Client: The target is a MORN repeat-containing protein from Alteromonadales: MQLEVKPVAANEINIAMNTGLRMYLGLPFTGEAVTYYASGQIAKLQQFKEGRREGFLRQWFENKVLAFDSQYVAGRLEGETKSWWSNGNLRSISPYVKGRVTGESKQWYVTGELFKKMHYLDGQEVGLQQAWRQNGKLYSNYQYINGRVFGLKRSNMCVGLEDEKVVKAD

The starting design is a 77-residue minibinder: MKKEKYTLAQLEQFVDQGFDIFILSDDPSPELIEKAMKKFAKMAKNVEASKEAIDLKINDFALFVGVSKEELEKYLK

How does it sit?

Consultant: Mainly on helices 1 and 3. In helix 1, F19 and I23 lie against target F68, while E12, D16 and D20 pair with positive target residues. Helix 3 brings L63 and F64 to the same F68, and the binder's loop residue D26 meets target W85 and S86. Structures and outcomes here are computed, not measured, with each effect judged by comparing predicted interfaces.

Client: What does E12→G + L24→Y + D60→I do?

Consultant: This mutant is inferior by the score. Originally, E12 pairs with target R22, L24 rests on target F61, and D60 only grazes the surface. The mutant cannot be placed reliably, so its contacts are unknown, and the start remains the working design.

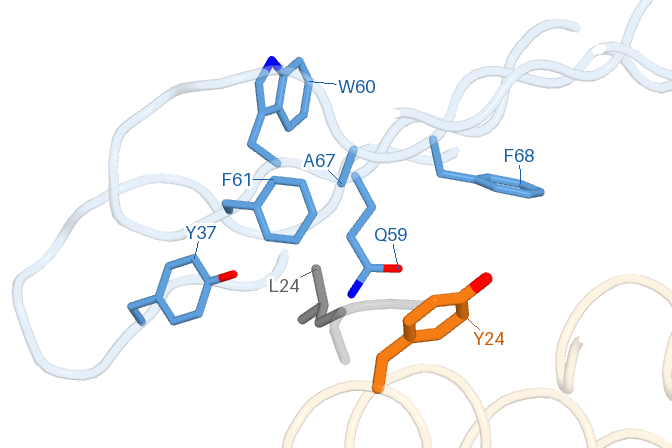
L24→Y overlaid on the earlier pose near target Q59 and F61, with the old side chain gray, the new orange and target residues blue. Only one of the repeated predictions is pictured each time, with dashes for its possible hydrogen bonds; the text follows the consensus of the predictions, so the two can differ.

Client: And E12→D + F19→M + K57→F?

Consultant: It is expected to be a much stronger binder and becomes the working design. D12 keeps the salt bridge to target R22. M19 retains target L57 and Q59 but leaves K44 and F68, and position 57 has no steady contact before or after. These contacts don't explain the gain or single out a substitution.

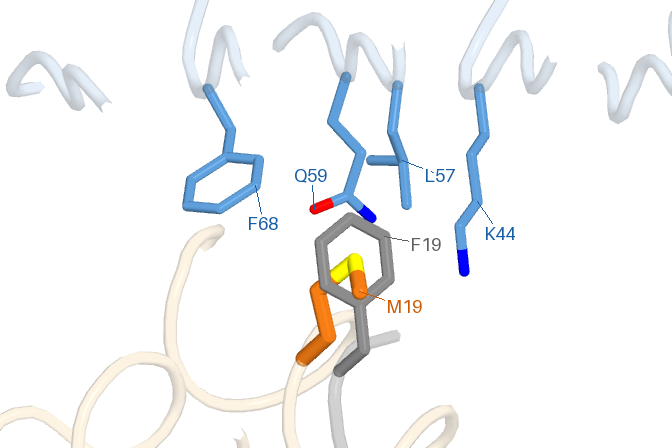
F19→M beside target K44, L57, Q59 and F68.

Client: What about T7→V alone?

Consultant: The modelled interaction gets far weaker. T7, in a loop, lies against target M17; with valine, no dependable pose emerges. The two are similar in size, so threonine's hydroxyl may matter, perhaps by capping helix 1.

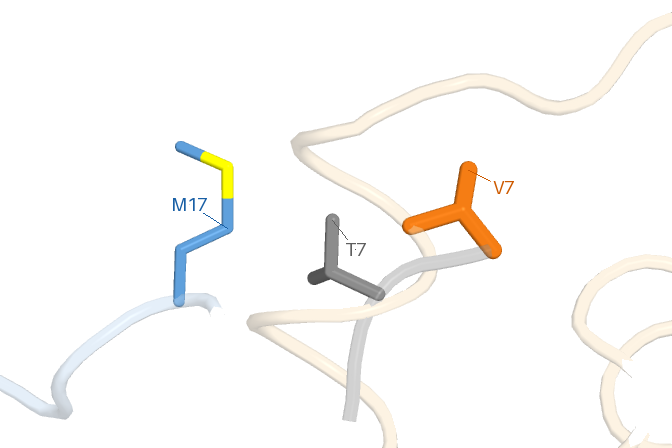
T7→V overlaid on the earlier pose near target M17.

Client: How does M19→A + I23→A + F64→A fare?

Consultant: It is much less likely to bind, by the model. The original side chains together cover target L57, Q59, A67 and F68, and the mutant's placement is uncertain. Alanines are probably too short to bury this largely hydrophobic patch.

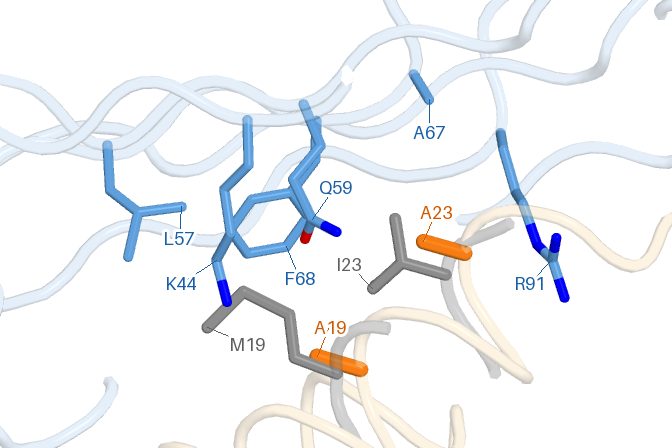
I23→A + M19→A near target L57, Q59, A67 and F68.

Client: What happens with G18→S?

Consultant: It is superior by the score and joins the working design. Neither residue at this helix 1 position steadily touches the target, but neighboring M19 gains contact with target F68. Replacing flexible glycine may steady the helix.

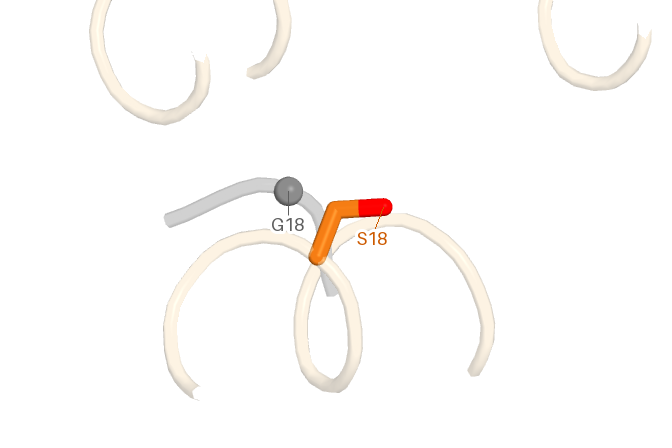
G18→S, with no target residue close enough to draw.

Client: And D12→W + D16→Y + D26→V?

Consultant: A far weaker binder is expected. In the working design, D12 and D16 form salt bridges with target R22 and K44, and D26 hydrogen-bonds to target S86. The mutant has no trustworthy pose, plausibly because its uncharged replacements cannot reproduce that chemistry.

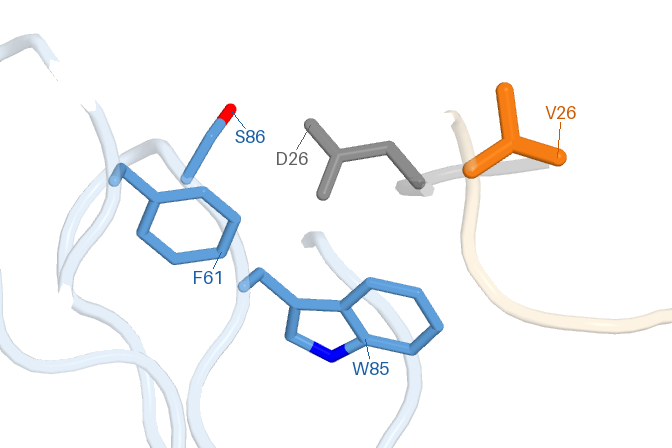
D26→V overlaid on the earlier pose near target F61, W85 and S86.

Client: What of F22→D + A49→T + D60→N?

Consultant: By the score, it is far inferior. Position 22 loses a faint contact with target R91, and loop position 49 leaves target N18. D60 engages target R53 and Y72, whereas N60 lands by F61, W84 and W85 in a different pose. Losing the charge may help unseat helix 3.

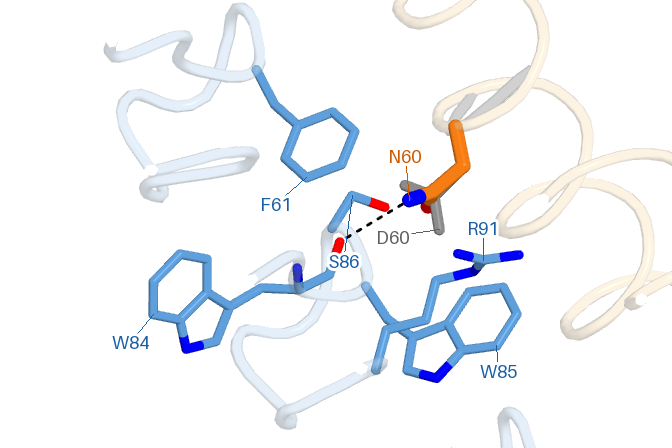
D60→N near target F61, W84 and W85, with the old binder overlaid on the new pose.

Client: How about D26→S + A49→P + E70→L?

Consultant: The modelled interaction weakens sharply. S26 still touches target W85 but loses the hydrogen bonds to S86. P49 stays against target N18, yet the backbone of binder S50 no longer bonds to it. Position 70 skims target Q124 either way, so the loop substitutions seem the likelier causes.

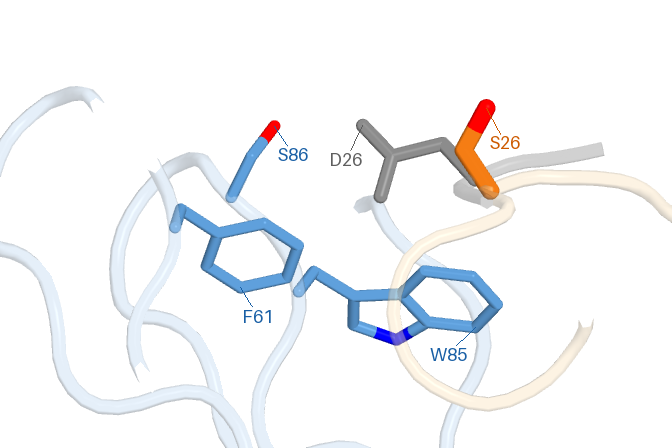
D26→S beside target F61, W85 and S86.

Client: And D20→L + L63→W?

Consultant: The model makes binding much less likely. D20 bonds with target K44 and Q59, while L63 nestles among target F68, L77 and Y96. No reliable pose is found afterward. Leucine removes a charge pair and tryptophan may crowd its site; either could be responsible.

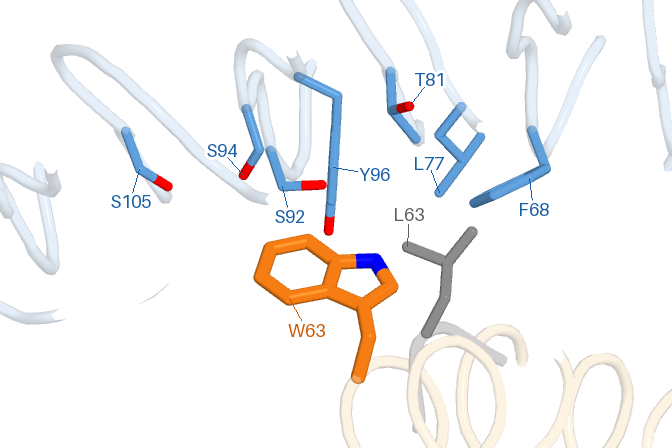
L63→W among target F68, L77, T81 and Y96.

Client: What comes of A49→M + D60→G + F64→H?

Consultant: This is expected to be a much weaker binder. The pose shifts: M49 leaves target N18, and G60 gives up target R53 and Y72, merely brushing Y96. H64 makes only glancing contacts, where phenylalanine sits on target L57 and F68. Helix 3 seems to lose both polar and hydrophobic support.

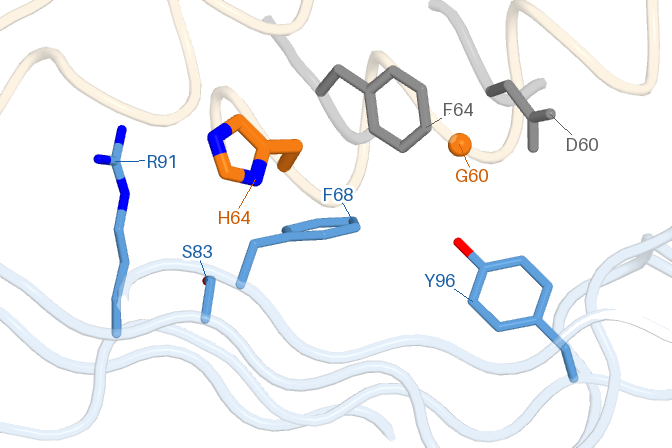
F64→H + D60→G near target F68, S83, R91 and Y96, with the old binder overlaid on the new pose.

Client: And L8→Q + D16→Q?

Consultant: It scores as greatly inferior. In helix 1, L8 leans on target I15 and D16 pairs with target K44; the mutant's position is unresolved. Glutamine, polar but neutral, probably stands in poorly for a greasy side chain, an acid, or both.

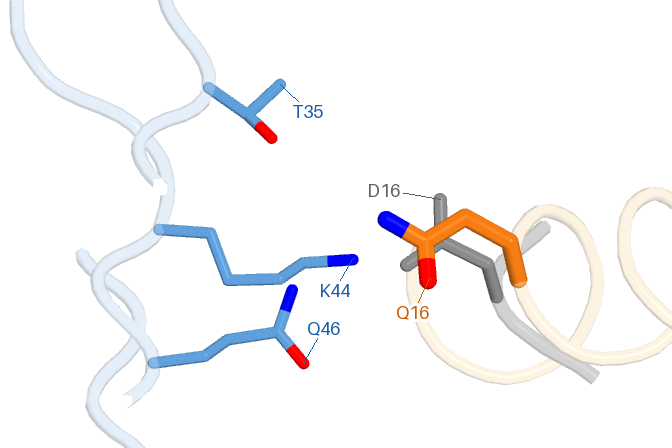
D16→Q overlaid on the earlier pose near target T35, K44 and Q46.

Client: What does N59→D + L63→N do?

Consultant: The modelled interaction gets stronger, making this the working design. D59 turns a marginal contact with target R76 into a salt bridge, which binder D55 gives up. N63 leaves target F68 and Y96, keeps L77 and hydrogen-bonds to S70. Binder E52 also gains a salt bridge to target R52. Better polar pairing may explain this, though neither substitution is tested alone.

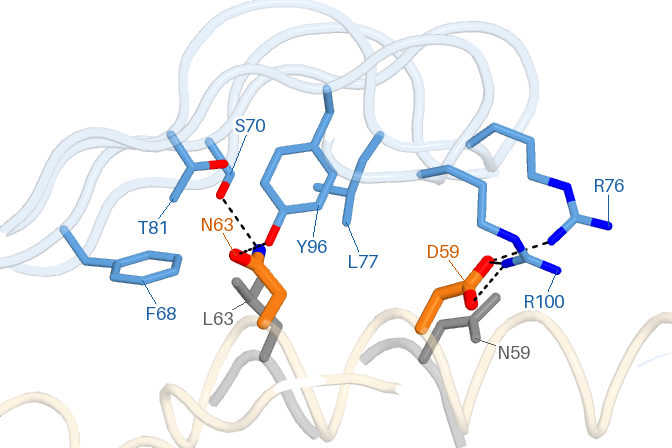
L63→N + N59→D near target F68, S70, R76 and L77.

Client: How does K69→E fare?

Consultant: It is about level by the score and is not kept. K69, in helix 4, sits near the like charge of target R100, while E69 rests against R100 and G123. Relieving that apparent repulsion seems to count for little.

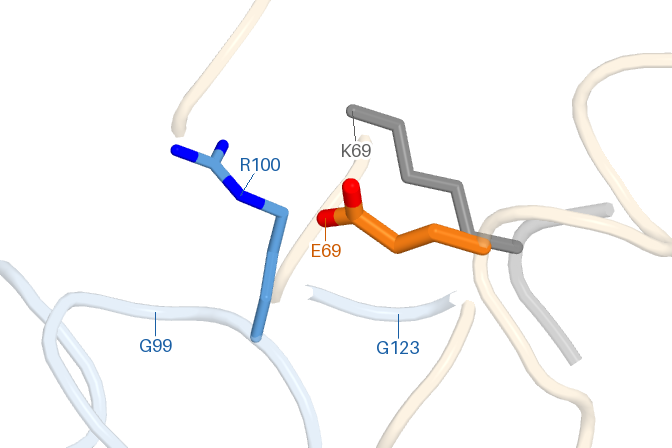
K69→E beside target G99, R100 and G123.

Client: And F22→Y + A49→R?

Consultant: This mutant is far less likely to bind, by the model. Position 22 still only grazes target R91. R49 hydrogen-bonds to target N18, but binder S50 loses its backbone bonds there, and E52 parts from target R52. The new bond appears a poor exchange.

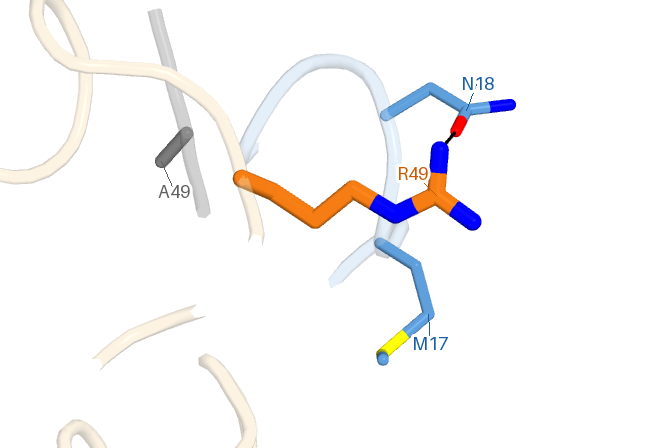
A49→R beside target M17 and N18.

Client: What about A49→E?

Consultant: The modelled interaction becomes much weaker. E49 lies on target M17 instead of N18, and binder S50 again loses its backbone bonds to N18, as does I23 to target R91. Proline, arginine and glutamate mutants all share the S50 loss, suggesting that alanine's compact shape matters more than charge.

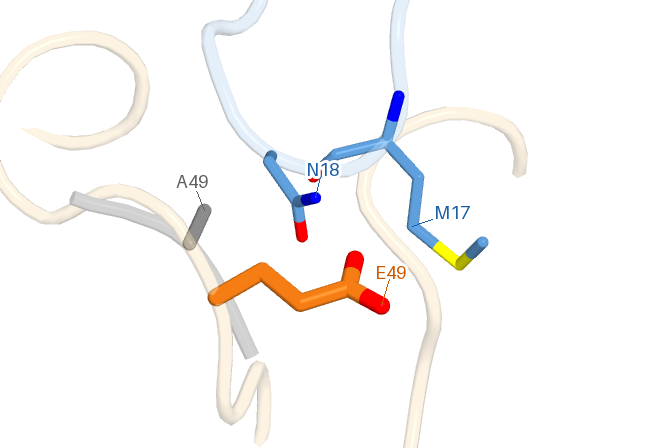
A49→E beside target M17 and N18.

Client: And S50→L + D60→N?

Consultant: It is far inferior by the score. L50 loses serine's hold on target N18, and N60 trades target R53 and Y72 for faint contact with L77 and Y96. The pose shifts, and binder L8 and D12 come off target I15. The lost polar bonds may be what keeps the binder aligned.

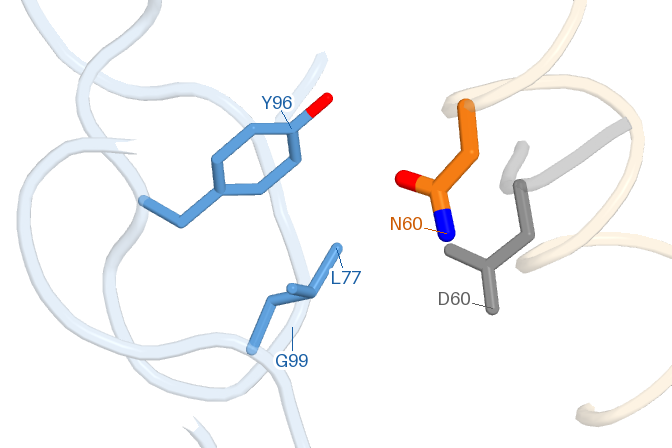
D60→N near target L77, Y96 and G99, with the old binder overlaid on the new pose.

Client: Which design comes out best?

Consultant: The one carrying E12→D + G18→S + F19→M + K57→F + N59→D + L63→N, expected to be a much stronger binder than the start: MKKEKYTLAQLDQFVDQSMDIFILSDDPSPELIEKAMKKFAKMAKNVEASKEAIDLFIDDFANFVGVSKEELEKYLK

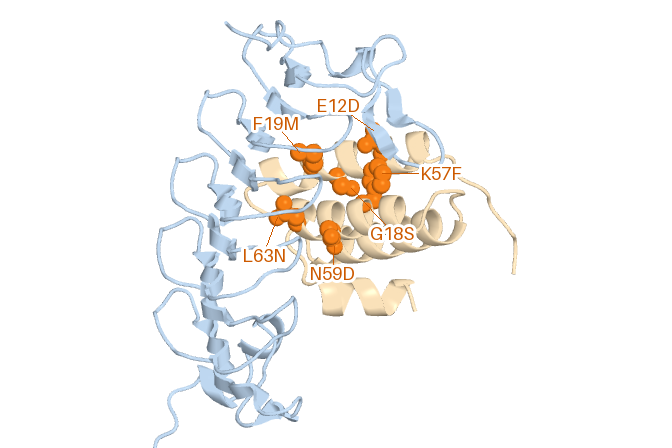
The final complex, with the target pale blue, the binder pale orange and side chains that differ from the start as orange spheres.

Client: What does this target want from a binder?

Consultant: The predictions favor a hydrophobic center bordered by acids. Binder M19, I23 and F64 cover the patch around target L57 and F68, while L8 and F57 meet target I15. Among the aspartates, D12 faces target R22, D16 and D20 face K44, D59 faces R76, and D60 faces R53. Small or polar binder residues complete the fit: D26 at target S86, N63 at S70, and A49 with S50 at N18.

The predictions disfavor trimming the hydrophobic center, neutralizing those acids, enlarging A49 or S50, and putting valine at position 7. Of these warnings, only T7→V and A49→E rest on single substitutions; the others are inferred from combined changes.